Single substitutions in an antibody Fv modelled against an archaeal Rpb5 domain protein

The target is the RNA polymerase subunit H/Rpb5 C-terminal domain-containing protein from unclassified Candidatus Micrarchaeota.

Target sequence: MSEKNSEPTVHILVPKMEVASATDVEALCSKHGISIENLPRIRVTDHALIPIGPKVGDIIKVFRQSPTTGDESLYYRLVVE

Starting Fv, numbered sequentially along each chain: VH: QVQLQQSGAELVKPGASVKLSCKASGYIFTLFEIYWVKQRPGQGLEWIGEIEGGGGYTNFNEKFKSKATLTVDKSSSTAYMQLSSLTSEDSAVYYCTRQDDGHYWGQGTLVTVSA VL: DIQMTQSPASLSVSVGETVTITCRASENIYKNLAWYQQKQGKSPQLLVYAASKLADGVPSRFSGSGSGTQYSLKINSLQSEDFGSYYCQHEGFNILTFGGGTKLEIK

The predicted pose of the binder on its target:
């Protein structure tokens, strides 16, 4: 794993991420009436995924805070080649 | 069809502010991010920042942190960029774009800063 | 910070010729690279993504190649509609970095 203390000036934060469970994915798709193919993508080689080491086909949960309420919001990415 | 429709051209004076819009259609706006890109006349493309359609989280190119403010209106599926303290260096075409699995671009908004 | 260095800045060529445009990244970008064509007064249009994959509807005379820090866009048998500007782009979560562009002009 490459050393990472770098926070380049053009990307200030990489939010907390983890691989979504099968239950998470089912709930997400049901909530929006979609398949995982409709999700935004992230390449398996993306720098943000280095700490996680996911595989193609995984869904990444991205944890962000609402700027207005401070409540945690969840964002999703489908890992692709 | 994914479409990004941007607001019309702006002619503004130095020191003023301008607010540009980018209306999205053809997808679930709150699942995706919108990126903003600057292009000065005869110059290349410069990333300004991004905003998440759902939670409104933003990330900026440091060069633009004090220049640009990004917001969204989920009910209208519209992203906004406000440019403040305008100078002639801010005269450019500004694009919104969705970059994930497609590379969808708005048509651009020309901003001209003139005394 | 990843920097993208694109060359040449401009090129004057004739219809029918073959053109190669290069893009160097300051560090390995793992083929997370796109190429765009931009016509005067229009928004950029995707030609190539993932370094070598042709976007839908793009003619096969366009091809992308490369890995690591070195990438190329090749245009075989240039057509009159191919004149315009070309940009490479590094794609990453929370970051977009563009090359300086190449203006392709008719000789």
């Amino acid at each position: 794993m490459s050393e990472k203390n770098s926070e380049p000036t053009v990307h200030i934060l990489v939010p907390k991420m983890e691989v979504a469970s099968a239950t998470d994915v089912e709930a997400l798709c049901s909530k929006h009436g979609i398949s995982i193919e409709n999700l935004p993508r992230i390449r398996v080689t993306d720098h943000a995924l280095i700490p996680i080491g996911p595989k193609v086909g995984d869904i990444i949960k991205v944890f962000r805070q609402s700027p207005t309420t401070g409540d945690e919001s969840l964002y999703y990415r489908l890992v692709v080649e | 069809q994914v479409q990004l429709q941007q607001s019309g051209a702006e002619l503004v004076k130095p020191g003023a502010s301008v607010k540009l819009s980018c209306k999205a259609s053809g997808y679930i706006f709150t699942l995706f991010e919108i990126y903003w890109v600057k292009q000065r006349p005869g110059q290349g493309l410069e990333w300004i920042g991004e905003i998440e359609g759902g939670g409104g989280y933003t990330n900026f190119n440091e060069k633009f942190k004090s220049k640009a403010t990004l917001t969204v209106d989920k009910s209208s599926s519209t992203a906004y960029m406000q440019l403040s303290s305008l100078t002639s260096e801010d005269s450019a075409v500004y694009y919104c774009t969705r970059q994930d699995d497609g590379h969808y671009w708005g048509q651009g908004t020309l901003v001209t800063v003139s005394a | 910070d990843i920097q993208m260095t694109q060359s040449p800045a401009s090129l004057s060529v004739s219809v029918g010729e073959t053109v190669t445009i290069t893009c160097r990244a300051s560090e390995n970008i793992y083929k997370n690279l796109a190429w765009y064509q931009q016509k005067q007064g229009k928004s950029p249009q995707l030609l190539v993504y993932a370094a070598s994959k042709l976007a839908d509807g793009v003619p096969s005379r366009f091809s992308g190649s490369g890995s690591g820090t070195q990438y190329s866009l090749k245009i075989n048998s240039l057509q009159s509609e191919d004149f315009g500007s070309y940009y490479c782009q590094h794609e990453g979560f929370n970051i977009l970095t563009f090359g300086g562009g190449t203006k392709l002009e008719i000789k």

All structures and binding effects are predictions from computer-generated interfaces, not measurements.

VH G55→L in CDR-H2 gives a much poorer predicted binder than the starting design. The glycine has no consistent target contact, yet the leucine mutant cannot be placed reliably on the target. The loop may need glycine's small size or backbone freedom.

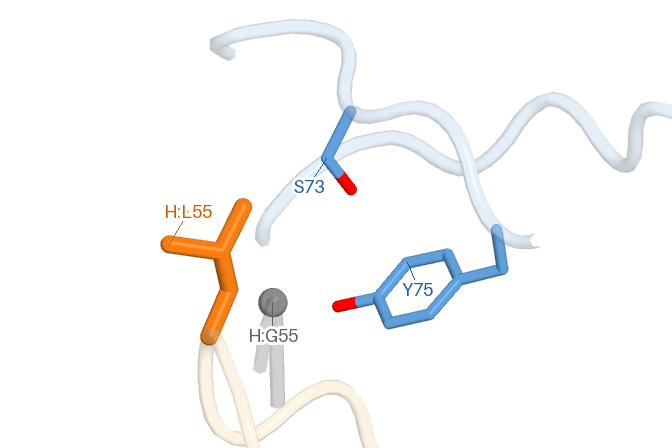
VH G55→L near target S73 and Y75, with the old side chain gray, the new one orange and target residues blue. Throughout, dashed lines are the polar contacts of just the one model drawn; the discussion ignores those that don't recur across predictions.

VL A50→V in CDR-L2 is computed to be neutral. Valine rests against target R43, which alanine only grazes, and small gains appear elsewhere, but VL E91 loses its salt bridge to R43. These effects may cancel, and alanine stays.

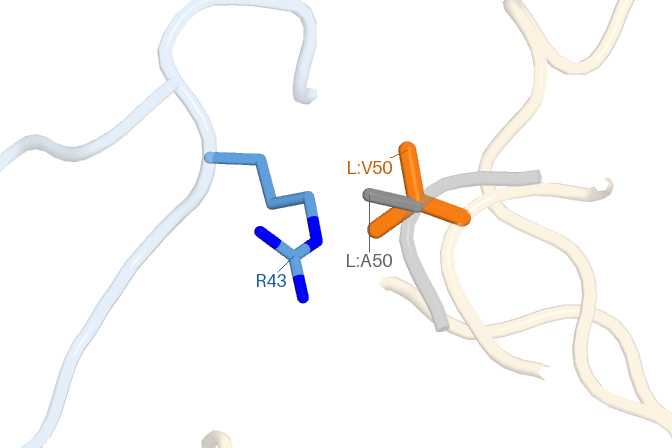
VL A50→V beside target R43.

VH E33→D in CDR-H1 is computed to be favorable. Aspartate keeps the salt bridges to target R64 and R77 and the contact with Y75, and adds hydrogen bonds to Y75, although VL N94 loses its bond to R64. The shorter acid apparently fits this basic strand surface more closely. This mutant becomes the running best.

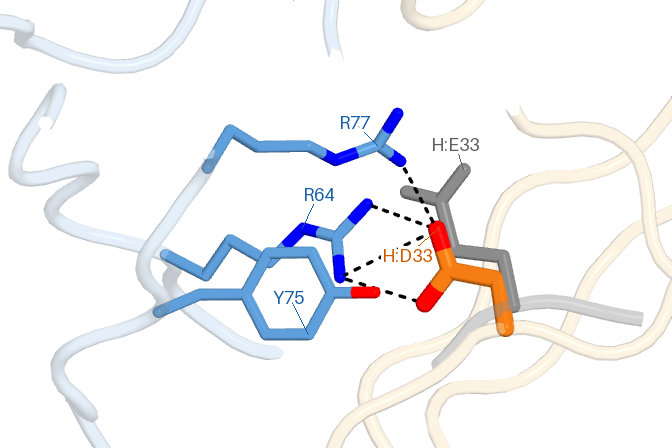
VH E33→D with target R64, Y75 and R77.

With VL Y30→R in CDR-L1, the Fv is a far poorer predicted binder than the running best. Arginine keeps tyrosine's contact with target I50 and adds hydrogen bonds to T45, but the pose moves. VH I28 and L31 leave target N38, and VH D33 no longer rests on Y75, so the local gain seems to come at the heavy chain's expense.

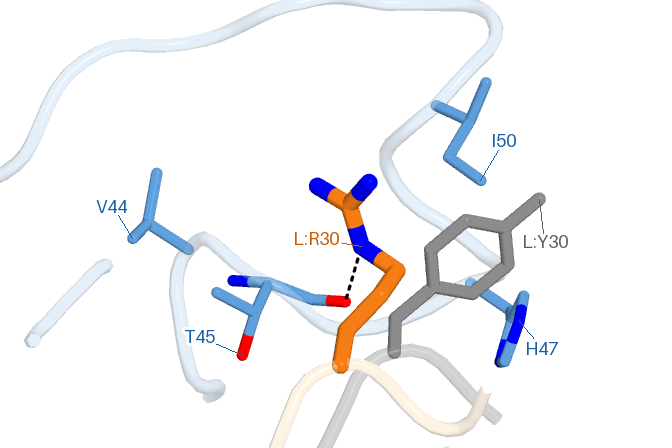
VL Y30→R with target V44, T45, H47 and I50.

VL F93→R in CDR-L3 is computed to be strongly unfavorable. Phenylalanine lies among target P15, M17, I42, A48, V62 and R77, with a backbone hydrogen bond to D46, whereas the mutant has no dependable pose. This largely nonpolar pocket probably suits a neutral ring much better than a polar, charged side chain.

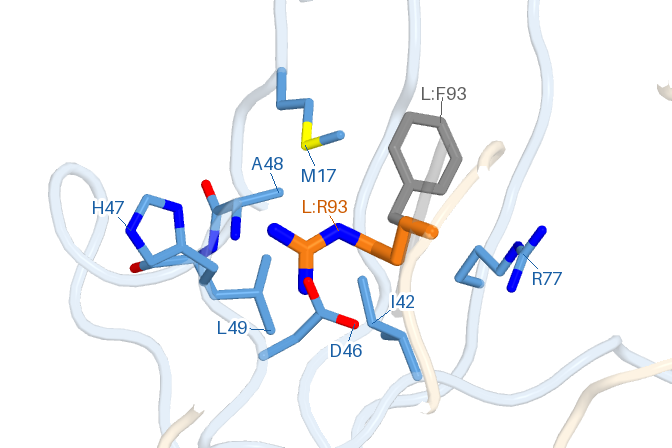
VL F93→R laid onto the earlier pose, with target M17, I42, D46, H47, A48, L49 and R77.

VH E50→Y in CDR-H2 yields a much poorer predicted binder. A salt bridge to target R64 becomes a simple packing contact, and VH D33 loses its hydrogen bond to Y75 and its bridge to R77. VL N94 regains its bond to R64, but this seems a weak replacement for charge pairing.

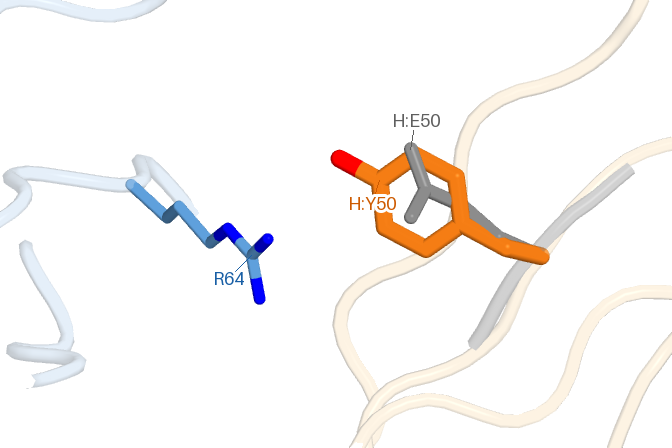
VH E50→Y beside target R64.

For VH I28→T in CDR-H1, the computed effect is unfavorable. Isoleucine leans on target N38, while the smaller, more polar threonine only brushes I34. Neighboring VH L31 also moves from target N38 to H32, suggesting that nonpolar bulk helps seat this loop.

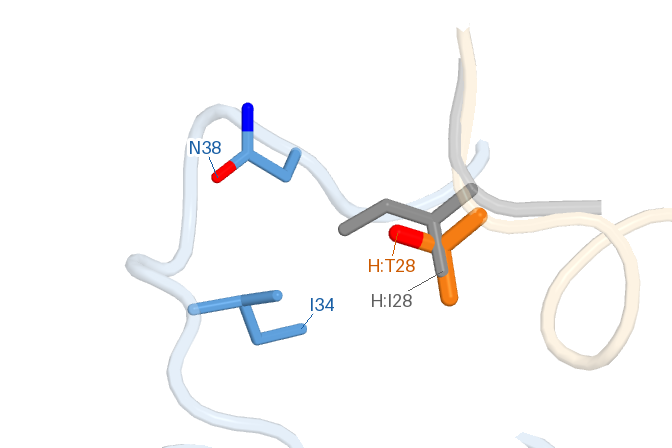
VH I28→T with target I34 and N38.

VL N32→D in CDR-L1 makes a poorer predicted binder. Asparagine hydrogen bonds to target T45, including its backbone. Aspartate loses these bonds and sits near the like charge of target D46, where repulsion is plausible. VH D33 also loses bonds to Y75 and R77.

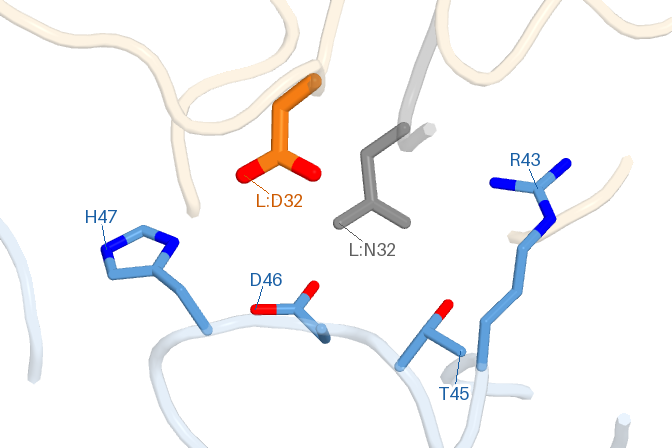
VL N32→D with target R43, T45, D46 and H47.

VL G92→R in CDR-L3 is computed to be highly unfavorable. Glycine just reaches target D46, and although arginine could in principle pair with that acid, no convincing complex emerges. There may be no room for a large side chain next to VL F93.

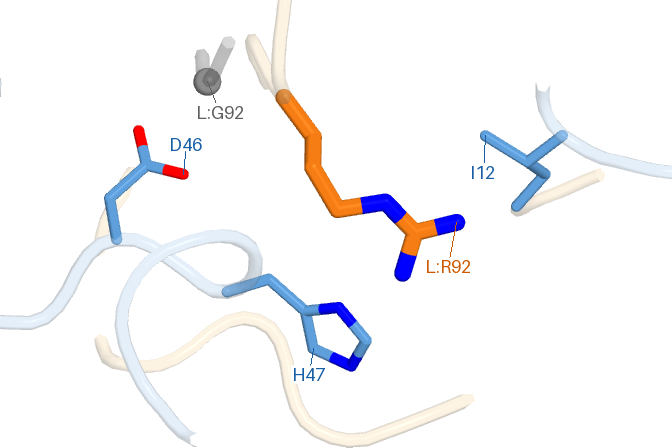
VL G92→R laid onto the earlier pose, with target I12, D46 and H47.

A far poorer predicted binder results from VH F32→L in CDR-H1. Phenylalanine covers target L39 and P40, and with leucine the binding arrangement becomes uncertain. Hydrophobicity alone seems insufficient, perhaps because a flat ring fits better against proline.

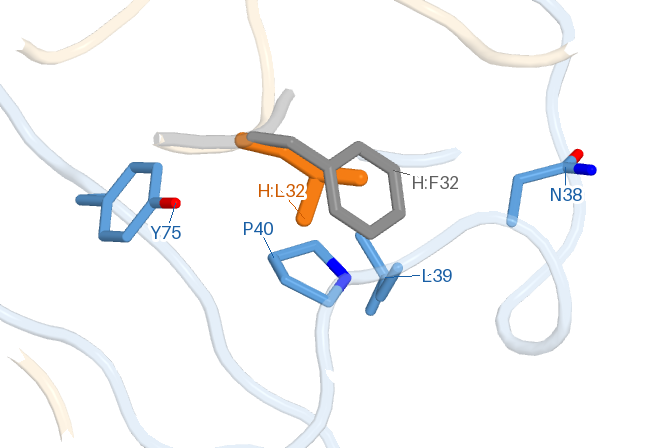
VH F32→L laid onto the earlier pose, with target N38, L39, P40 and Y75.

VL F93→N is computed to be very unfavorable. As with arginine, the contacts around target P15 and M17 give way to an unreliable pose. Asparagine is small and neutral, so the shared cause is probably loss of the nonpolar ring rather than added charge.

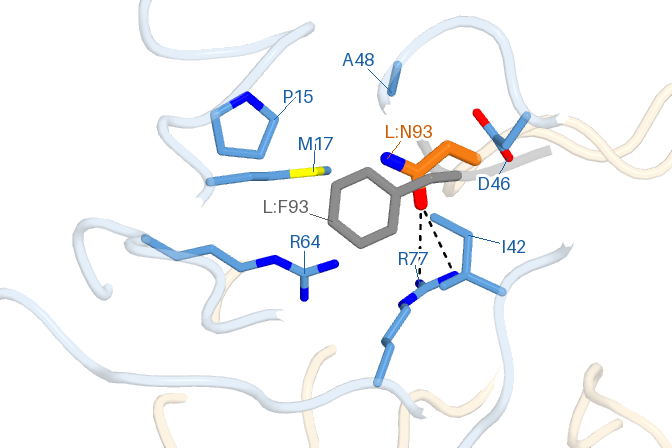
VL F93→N with target P15, M17, I42, D46, A48, R64 and R77.

VH D100→G in CDR-H3 produces a much poorer predicted binder. Aspartate only skims target P40 and R41, and glycine gains a main-chain hydrogen bond with R41, so the local contacts do not explain the result. VH I28 and L31 both lose target N38, which may reflect a change in how the loops are held.

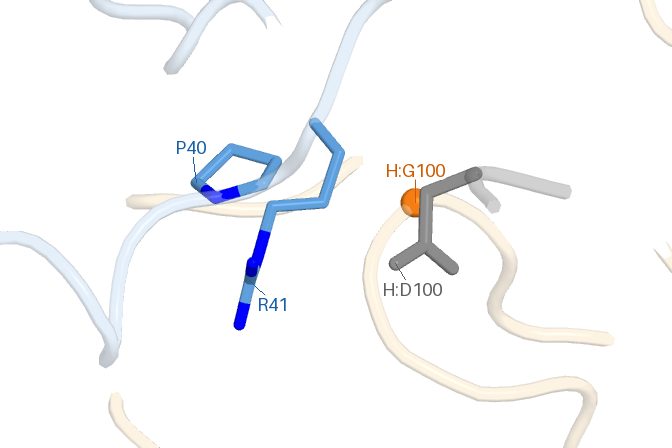
VH D100→G with target P40 and R41.

The computed effect of VL G92→H is strongly unfavorable. Glycine's light contact with target D46 is again replaced by an ill-defined complex. The agreement between histidine and arginine suggests a need for little bulk, or for a backbone conformation that favors glycine.

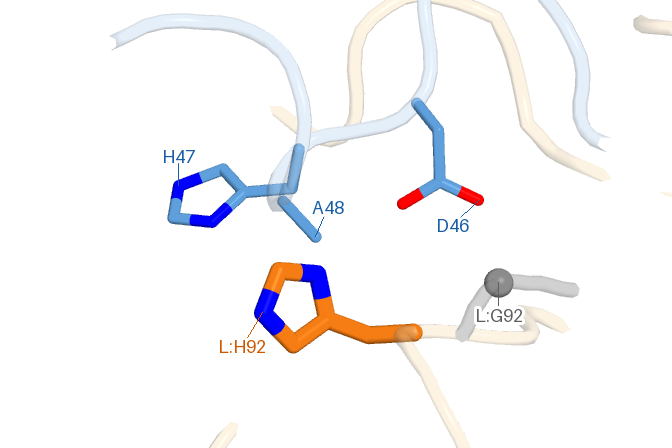
VL G92→H laid onto the earlier pose, with target D46, H47 and A48.

VH T58→K in CDR-H2 gives a better predicted binder. Threonine has no lasting target contact, while lysine forms a salt bridge with target D71 and hydrogen bonds involving backbone atoms with S66, T69 and D71. The pose shifts, bringing VH Y57 onto target D71, VH N59 to S66 and VH L31 onto L39. VH D33 gives up its bonds to Y75 and R77, but engaging this polar, acidic loop appears to outweigh that loss. The mutant, carrying VH D33 and K58, is the new running best.

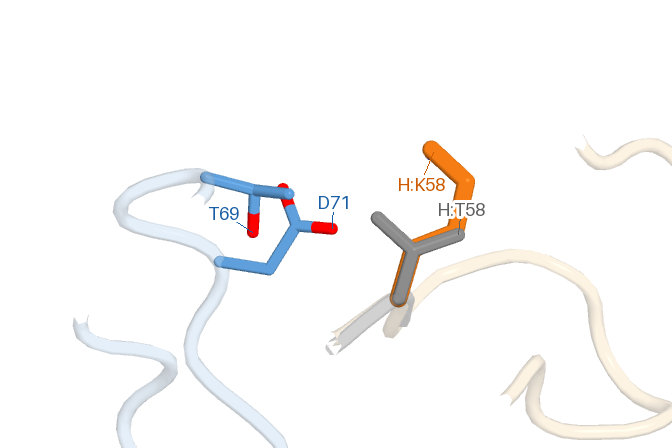
VH T58→K with target T69 and D71, the old binder laid onto the new pose.

On this background, VH F32→V is computed to be highly unfavorable. Valine keeps target P40 but loses L39, the pose changes, and VH L31 comes away from target I34, N38 and L39. Together with the leucine result, this suggests that the ring supports the surrounding CDR-H1 contacts.

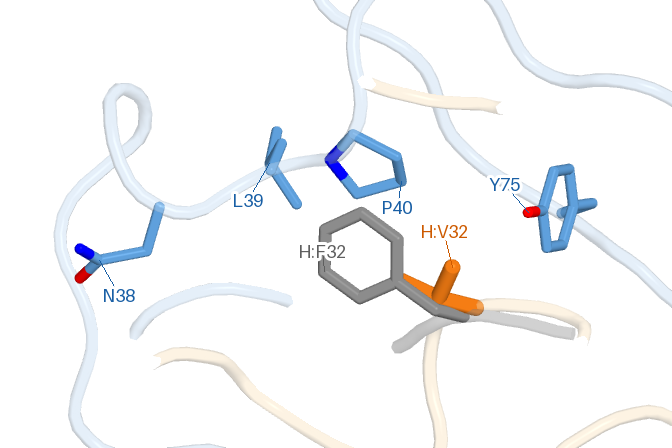
VH F32→V with target N38, L39, P40 and Y75.

VH G56→L in CDR-H2 is a poorer predicted binder than the running best. Glycine lies lightly against target D71 and E72. Leucine gains a backbone hydrogen bond to target T69, but VH K58 loses its own, and VH Y57 leaves D71 and S73. The added bulk probably disturbs its neighbors' fit.

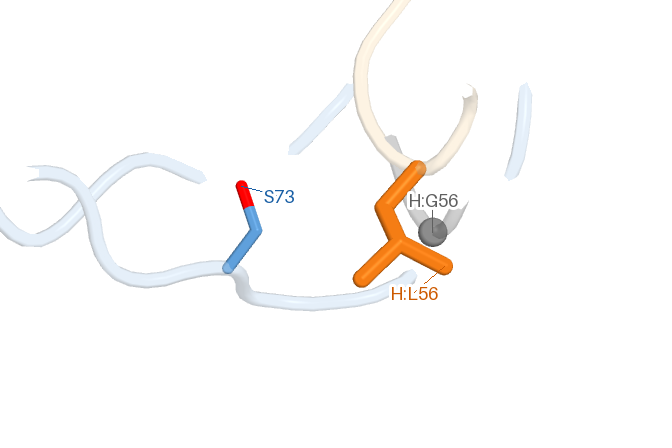
VH G56→L near target S73.

VH I28→T, now combined with VH K58, is computed to be strongly unfavorable. Isoleucine contacts both target I34 and N38 in this pose, and threonine hardly reaches either. VH L31 loses target N38 and L39, and VH Y57 loses D71, again consistent with isoleucine helping to seat the heavy chain.

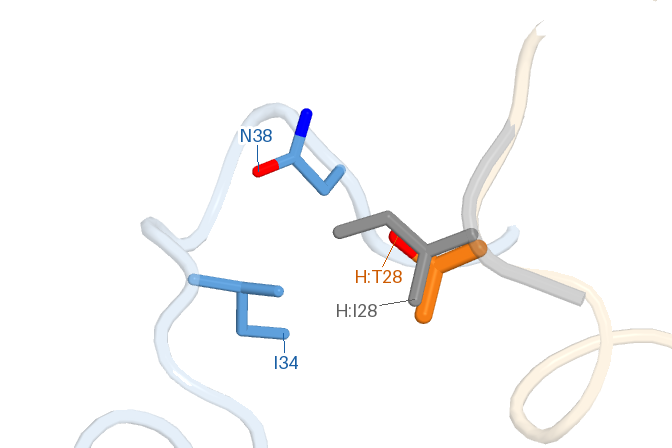
VH I28→T in the VH K58 background, with target I34 and N38.

VH D101→F in CDR-H3 leaves predicted binding about the same. Aspartate lies against target R41 without a salt bridge in the running best, and phenylalanine extends the contact to R43 and V80. The extra contact brings no clear benefit, and aspartate is retained.

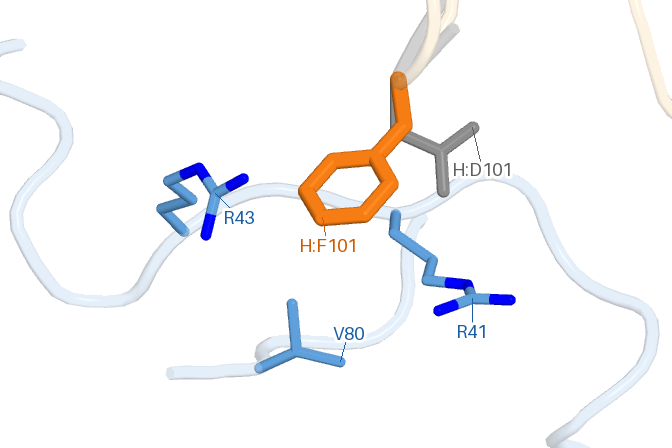
VH D101→F with target R41, R43 and V80.

The best design overall carries VH E33→D and VH T58→K, and is a far better predicted binder than the start, with a confidently modelled interface.

Final Fv: VH: QVQLQQSGAELVKPGASVKLSCKASGYIFTLFDIYWVKQRPGQGLEWIGEIEGGGGYKNFNEKFKSKATLTVDKSSSTAYMQLSSLTSEDSAVYYCTRQDDGHYWGQGTLVTVSA VL: DIQMTQSPASLSVSVGETVTITCRASENIYKNLAWYQQKQGKSPQLLVYAASKLADGVPSRFSGSGSGTQYSLKINSLQSEDFGSYYCQHEGFNILTFGGGTKLEIK

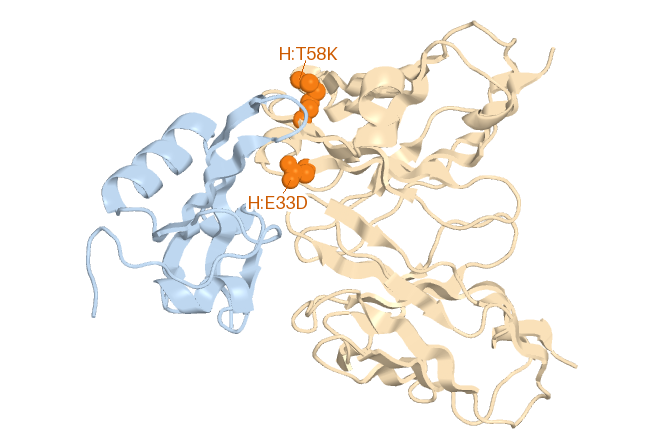
The final complex, with the target pale blue, the binder pale orange and side chains that differ from the start shown as orange spheres.

Against this target, the predictions favor aromatic rings at VH F32, over target L39 and P40, and at VL F93, against P15 and M17, with nonpolar bulk at VH I28 beside target I34 and N38. Target R64 is best met by acids: the short VH D33 and the unvaried VH E52 pair with it in the final model, and replacing VH E50 with tyrosine is costly. VH K58 supplies a positive charge for target D71, while VH Y57 and N59 help engage the stretch around S66.

The predictions also favor keeping VH D100, VL Y30 and the glycines at VH 55, VH 56 and VL 92. They argue against large side chains at those glycines, aliphatic replacements for VH F32, polar replacements for VL F93 and an acid at VL 32 near target D46. VL 50 and VH 101 tolerate the one alternative tried at each, and a new local contact is of little predicted value when it displaces established ones.